User: The target is the molybdopterin synthase sulfur carrier subunit from Planctomycetaceae.

Target sequence: MTIQQIQIKLFARAKELAESELISVSVKQGATVAQLRQAMAEQFPQLQPLSSQLLIAVDNAYAGEDQPLNAQQEVACFPPVSGG

Starting minibinder: PLLSEKEKKIVELGLEIAKELSEESPKVREILEKGGDDPEEIAEALKDIKGLDDDDYAIYARMVATALRIIKEERKKQQ

Co-folded model of the target and the binder:
């Protein structure tokens, strides 16, 4: 099984929790957004509280949960801005 | 549909962000209800939301403004 590294830009609370504005997450080739979300929580446990709530964008566009990913894409995560 | 698949996804992202920002900021909500799409005005309004820094203001405002401008351009094509 081929593994790829997905670079993810982090903003707001996610950047705060990770103490970084960029992380690298290992997933299988052809992994979906849903699988990336799960891998991100496993590999960066500090992000686990937000992982299900993140809006995941690929190349500045909304990415659905079933959308496959590759390392050539720009991935960004936008957490909720306040839970109130 | 007159929007490309990429444009639809850009609009979807920006509208989801706009929804969240409007729930947390009355200033942002007022701008958007009046049809405002100026990223600088939106970014300034975002300063009343806790937990955001200057880079966050800029990116969130850009995503919202881009979506609104695509929607406005699409509406012009339908006239």
């Amino acid at each position: 099984m081929t593994i790829q590294q997905i670079q993810i830009k982090l903003f707001a609370r996610a950047k705060e929790l990770a103490e970084s504005e960029l992380i690298s997450v290992s997933v299988k080739q052809g992994a979906t957004v849903a699988q990336l979300r799960q891998a991100m929580a496993e590999q960066f446990p500090q992000l686990q509280p937000l992982s299900s709530q993140l809006l995941i964008a690929v190349d500045n566009a909304y990415a659905g949960e079933d959308q496959p990913l590759n390392a050539q894409q720009e991935v960004a995560c936008f957490p909720p801005v306040s839970g109130g | 549909p007159l929007l490309s698949e990429k444009e639809k996804k850009i609009v979807e992202l920006g509208l989801e962000i706009a929804k969240e920002l409007s729930e947390e900021s009355p200033k942002v909500r007022e701008i958007l209800e009046k049809g405002g799409d100026d990223p600088e005005e939106i970014a300034e309004a975002l300063k009343d939301i806790k937990g955001l820094d200057d880079d966050d203001y800029a990116i969130y405002a850009r995503m919202v403004a881009t979506a609104l401008r695509i929607i406005k351009e699409e509406r012009k094509k339908q006239q």

All structures and binding effects here are computed, and none has been checked by experiment.

What does the binder mutation pair K9L/E24T do?

Advisor: It is predicted to be neutral, so the starting design stays as the parent. Leu9 loses Lys9's contact with target Ala61 but keeps the hydrogen bond to target Tyr62, which runs between backbones and needs no particular side chain. Thr24 still lies against target Val81 and Ser82, without Glu24's hydrogen bond to the serine.

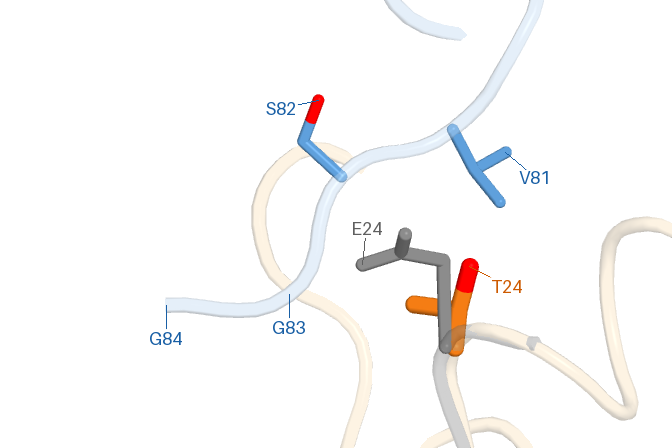
E24T beside target Val81, Ser82 and Gly83, with the old side chain gray, the new one orange and target residues blue. Here and below, any dashes link polar atoms that lie close in one sampled model; a bond that most other predictions lack is treated as absent in the text.

User: What about E12F/R62F?

Advisor: This variant ranks level with the parent and is set aside. Phe12 rests against target Tyr62 as Glu12 does, and binder position 62 only grazes target Asn60 with either side chain. The rings find no new partners, while binder Leu13 loses touch with target Ala57.

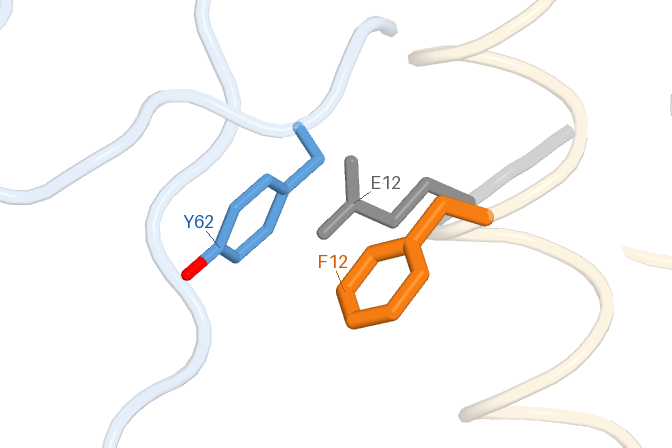
E12F next to target Tyr62.

User: How does E12I/I17A fare?

Advisor: It ranks far lower, with no reliable placement on the target. In the parent, Glu12 meets target Tyr62 and Ile17 meets target Phe78. Alanine may leave that phenylalanine poorly covered, but the two mutations' effects cannot be separated.

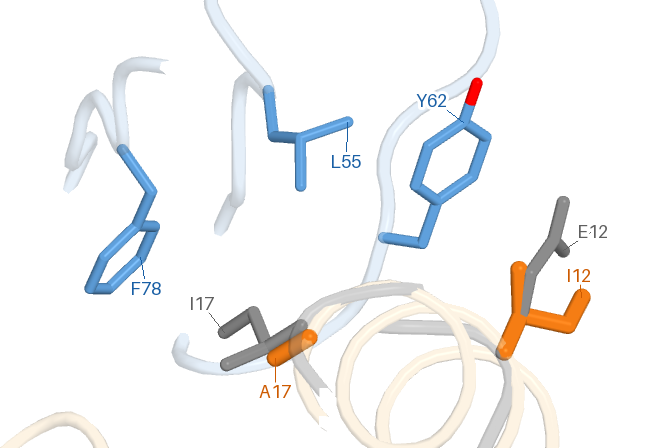
E12I/I17A overlaid on the parent's pose, with target Leu55, Tyr62 and Phe78.

User: And K6M/E20I?

Advisor: It comes out far behind in the prediction, and its binding mode is uncertain. The parent's Lys6 only brushes target Asp59 and Ala61, and its Glu20 only brushes target Pro79, Pro80 and Val81. Both mutations trade a charge for a hydrophobic group, but such faint contacts do not explain the drop.

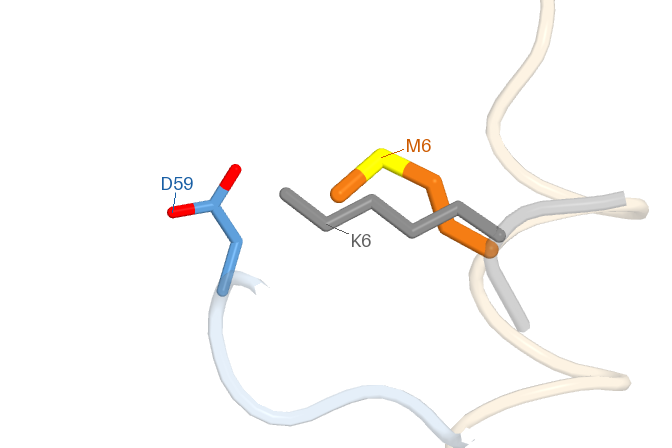
K6M near target Asp59.

User: What happens with D56Q?

Advisor: It is predicted to diminish binding sharply, and no dependable complex emerges. Binder Asp56 sits against target Ala12, hydrogen-bonds to its backbone and forms a salt bridge with target Lys15. Glutamine is longer and uncharged, so it probably cannot reproduce that arrangement.

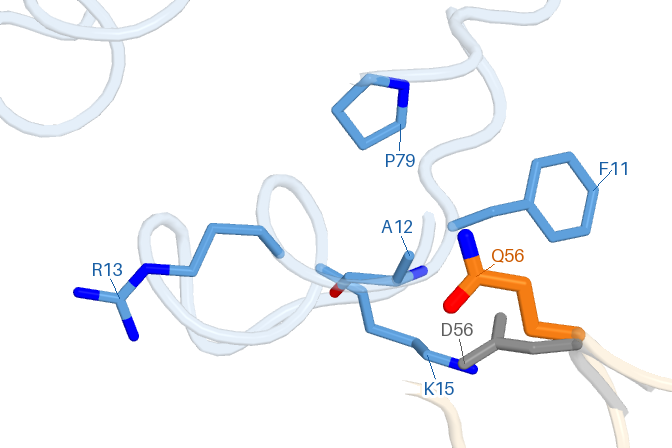
D56Q superimposed on the parent's pose, near target Phe11, Ala12 and Lys15.

User: What does L13F/I49F do?

Advisor: The pair is predicted to be strongly deleterious, leaving the binder's position unresolved. The parent's Leu13 nestles among target Ala57, Ala61, Tyr62 and Phe78, whereas its Ile49 hardly reaches target Val81. A bulky ring may overcrowd the site around binder position 13, though either mutation could be responsible.

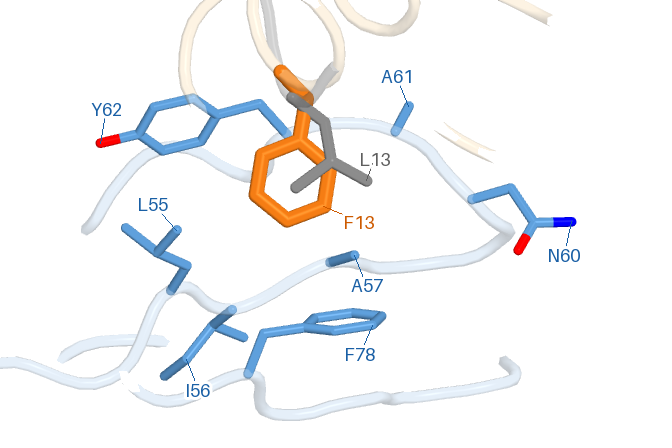
L13F among target Leu55, Ala57, Ala61, Tyr62 and Phe78.

User: How about D56L?

Advisor: It ranks much lower, without a trustworthy bound structure. Leucine branches much like aspartate, but its side chain can neither hydrogen-bond to target Ala12 nor pair with target Lys15. Similar shape appears insufficient here.

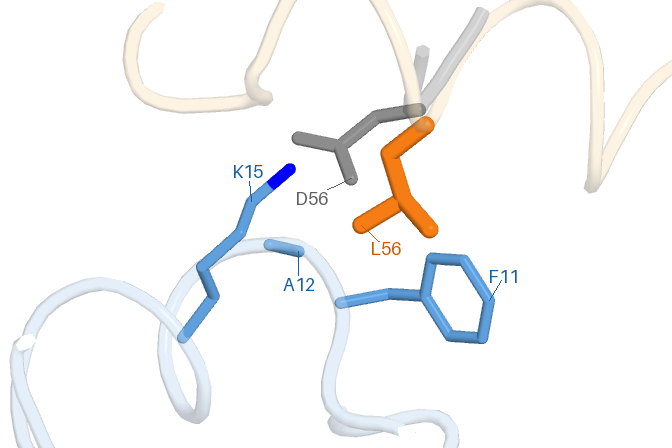
D56L laid over the parent's pose, with target Phe11, Ala12 and Lys15.

User: What about E20N/E24A?

Advisor: The modelled interface improves greatly, and this variant becomes the parent. Where Glu20 only skims the target's C-terminal loop, Asn20 settles against its Pro80 and hydrogen-bonds to the backbone of its Val81. Ala24 stays against target Val81 and Ser82, giving up the hydrogen bond to the serine, and binder Leu21 loses contact with that valine. A shorter polar side chain plausibly fits the loop's backbone better, but neither mutation is tried alone, so the gain belongs to the pair.

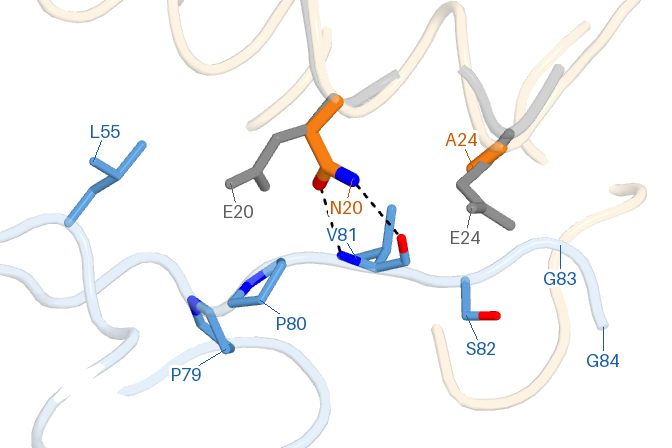
E20N/E24A along target Pro79, Pro80, Val81 and Ser82.

User: How does L13A compare with this parent?

Advisor: It falls far behind in the prediction. Ala13 retains contact with target Tyr62 but no longer reaches target Ala57, Ala61 or Phe78. As a single mutation, it suggests that filling this hydrophobic patch is central to the interface.

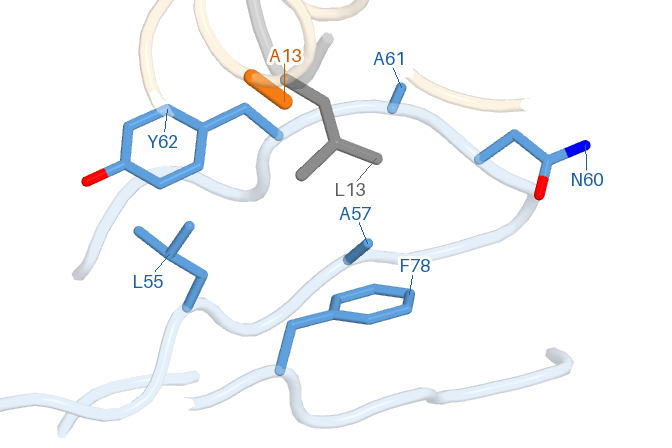
L13A facing target Ala57, Ala61, Tyr62 and Phe78.

User: And D56N?

Advisor: The modelled interface deteriorates markedly. Asn56 keeps the hydrogen bond to the backbone of target Ala12 and shifts its packing to target Phe11, but the salt bridge with target Lys15 disappears. Asparagine is nearly the size of aspartate, so, taken with the glutamine and leucine variants, this points to the negative charge as the important feature.

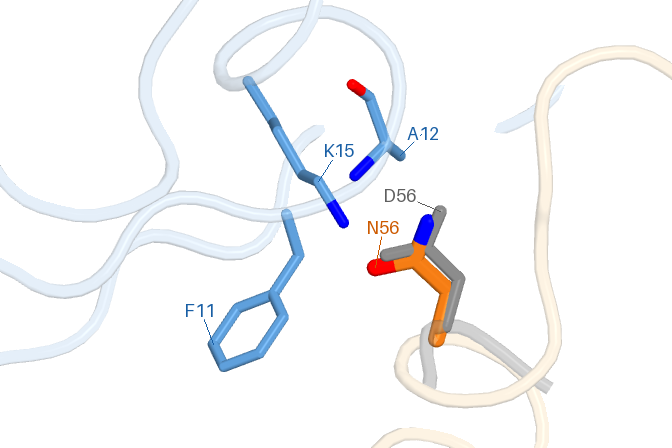
D56N beside target Phe11, Ala12 and Lys15.

User: What is the effect of I17L/I49G?

Advisor: It is predicted to diminish binding substantially. Leu17 still touches target Phe78, but Gly49 loses the contact that Ile49 makes with target Val81 in the current parent. Binder Ala24 also parts from target Ser82, and easing a close approach of like charges, binder Asp55 and target Glu21, does not compensate. Lost packing, a floppier binder loop or leucine's different branching could each contribute.

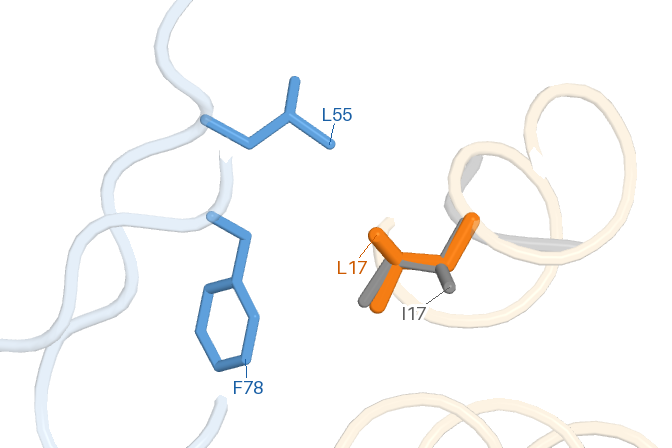
I17L with target Leu55 and Phe78.

User: What does M63H do?

Advisor: It ranks higher and is carried forward in the new parent. His63 keeps methionine's contact with target Phe78 and adds target Asn60; a polar ring may suit this border between aromatic and polar groups. Nearby, binder Leu13 gains target Asn60 and binder Ile17 gains target Leu55, while binder Lys9 loses target Ala61.

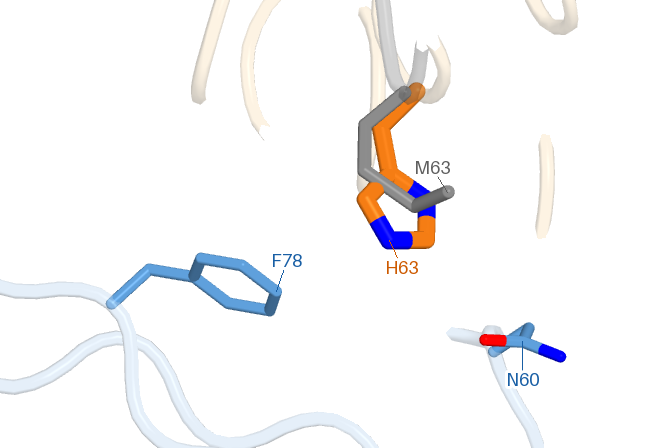
M63H beside target Asn60 and Phe78.

User: How does I59T fare?

Advisor: The prediction is essentially unchanged, so the parent keeps isoleucine. Thr59 touches the same target rings, Phe11 and Phe78, and binder Tyr60 now reaches target Phe11 too. Threonine, also branched at the beta carbon, seems to preserve enough of the shape.

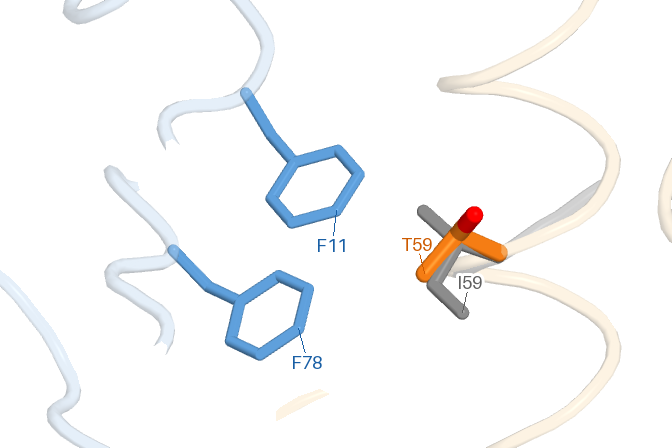
I59T with target Phe11 and Phe78.

User: What about K9R/N20D?

Advisor: It ranks about the same and is not adopted. Arg9 preserves the backbone hydrogen bond with target Tyr62. Asp20 keeps asparagine's contacts, leans on target Val81 and adds hydrogen bonds to target Ser82, including its backbone. Binder Asp56 also gains target Phe11, yet the richer network brings no predicted advantage.

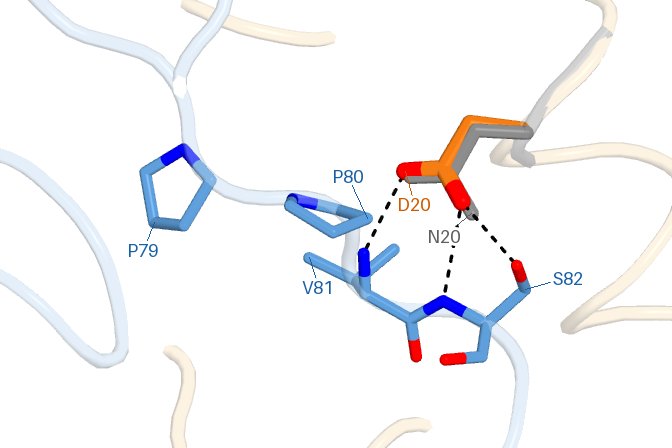
N20D beside target Pro80, Val81 and Ser82.

User: And N20D alone?

Advisor: It too is predicted to be neutral, and Asn20 stays. Asp20 makes the same added contacts and binder Glu23 hydrogen-bonds to target Ser82, but binder Ile17 and Ile49 lose target Leu55 and Val81, respectively. The cost of stripping water from a charged group may offset the new bonds in both variants.

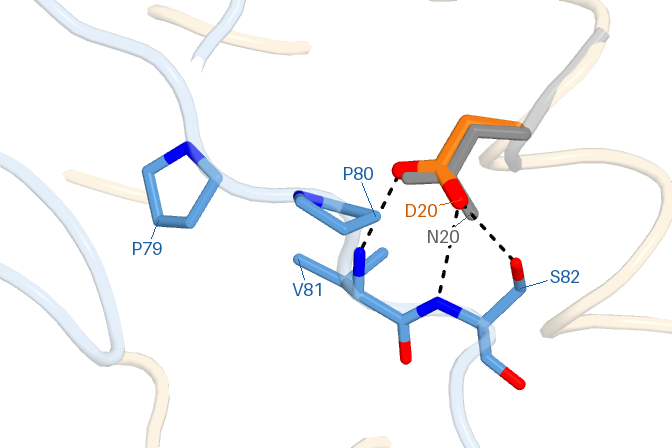
N20D along target Pro79, Pro80, Val81 and Ser82.

User: What happens with K9R/E16L?

Advisor: The modelled interface holds steady, and the parent is retained. Arg9 keeps the backbone bond to target Tyr62. Leu16 touches target Leu55, as Glu16 does, and also reaches that tyrosine, with no evident benefit from the extra hydrophobic contact.

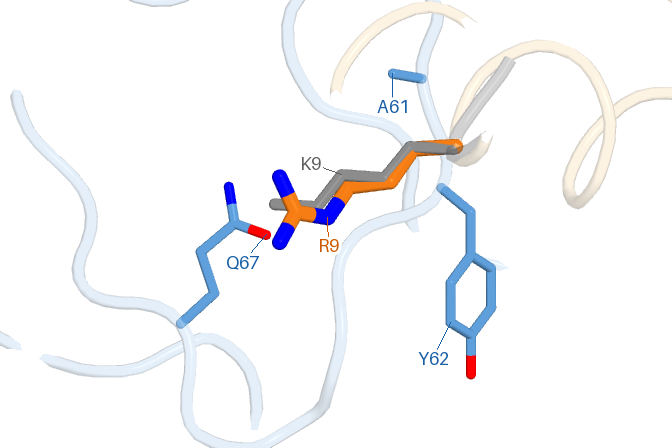
K9R near target Ala61, Tyr62 and Gln67.

User: And K9R by itself?

Advisor: It comes out even in the prediction, so Lys9 remains. Arg9 adds packing against target Ala61 and Tyr62 while keeping the backbone hydrogen bond. That bond persists with lysine, leucine and arginine, which may explain the position's tolerance.

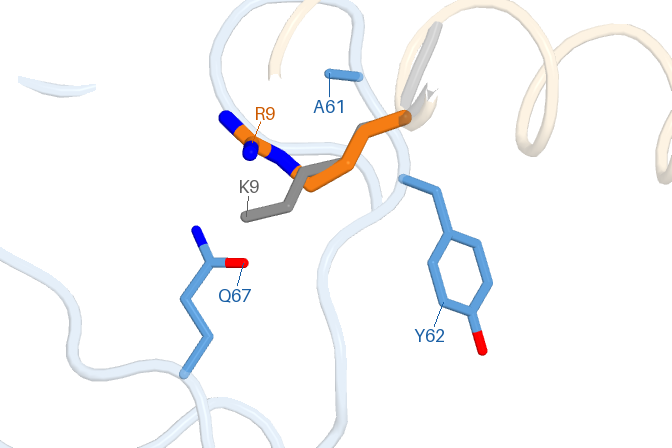
K9R alongside target Ala61, Tyr62 and Gln67.

User: Which design ranks highest overall?

Advisor: The one carrying E20N/E24A/M63H, which comes out far ahead of the start and has a confidently predicted interface.

Final sequence: PLLSEKEKKIVELGLEIAKNLSEASPKVREILEKGGDDPEEIAEALKDIKGLDDDDYAIYARHVATALRIIKEERKKQQ

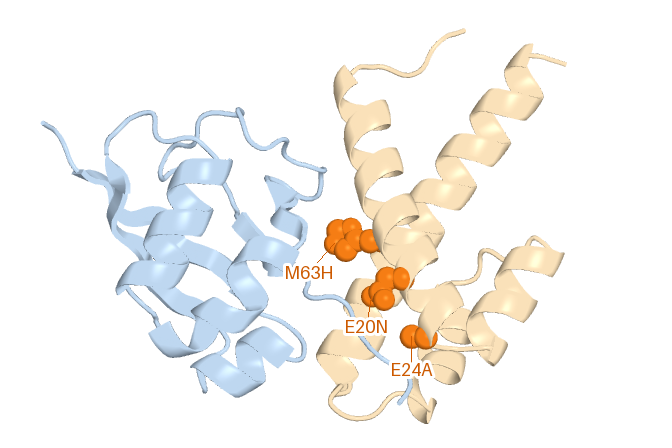
The whole final complex, target pale blue and binder pale orange, with side chains that differ from the start as orange spheres.

User: What does this target want from a binder?

Advisor: The predictions favor a fitted hydrophobic center with specific polar contacts around it. Single mutations most clearly support binder Leu13, filling the patch around target Ala57, Ala61 and Tyr62, and binder Asp56, whose short acidic side chain engages target Lys15 beside the Ala12 backbone. Binder Ile17, Ile59 and Tyr60 surround target Phe78, with threonine tolerated at 59 and Tyr60 never varied. Binder His63 extends this surface to target Asn60.

Along the target's C-terminal loop, the favored combination is a short hydrogen-bonding residue at binder position 20, asparagine or aspartate, with alanine at 24.

The predictions argue against removing the charge at binder position 56 or shrinking Leu13. Paired mutations also caution, less conclusively, against enlarging Leu13, replacing Ile17 or Ile49, or making positions 6 and 20 hydrophobic. Extra contacts at binder positions 9 and 16 bring no predicted gain.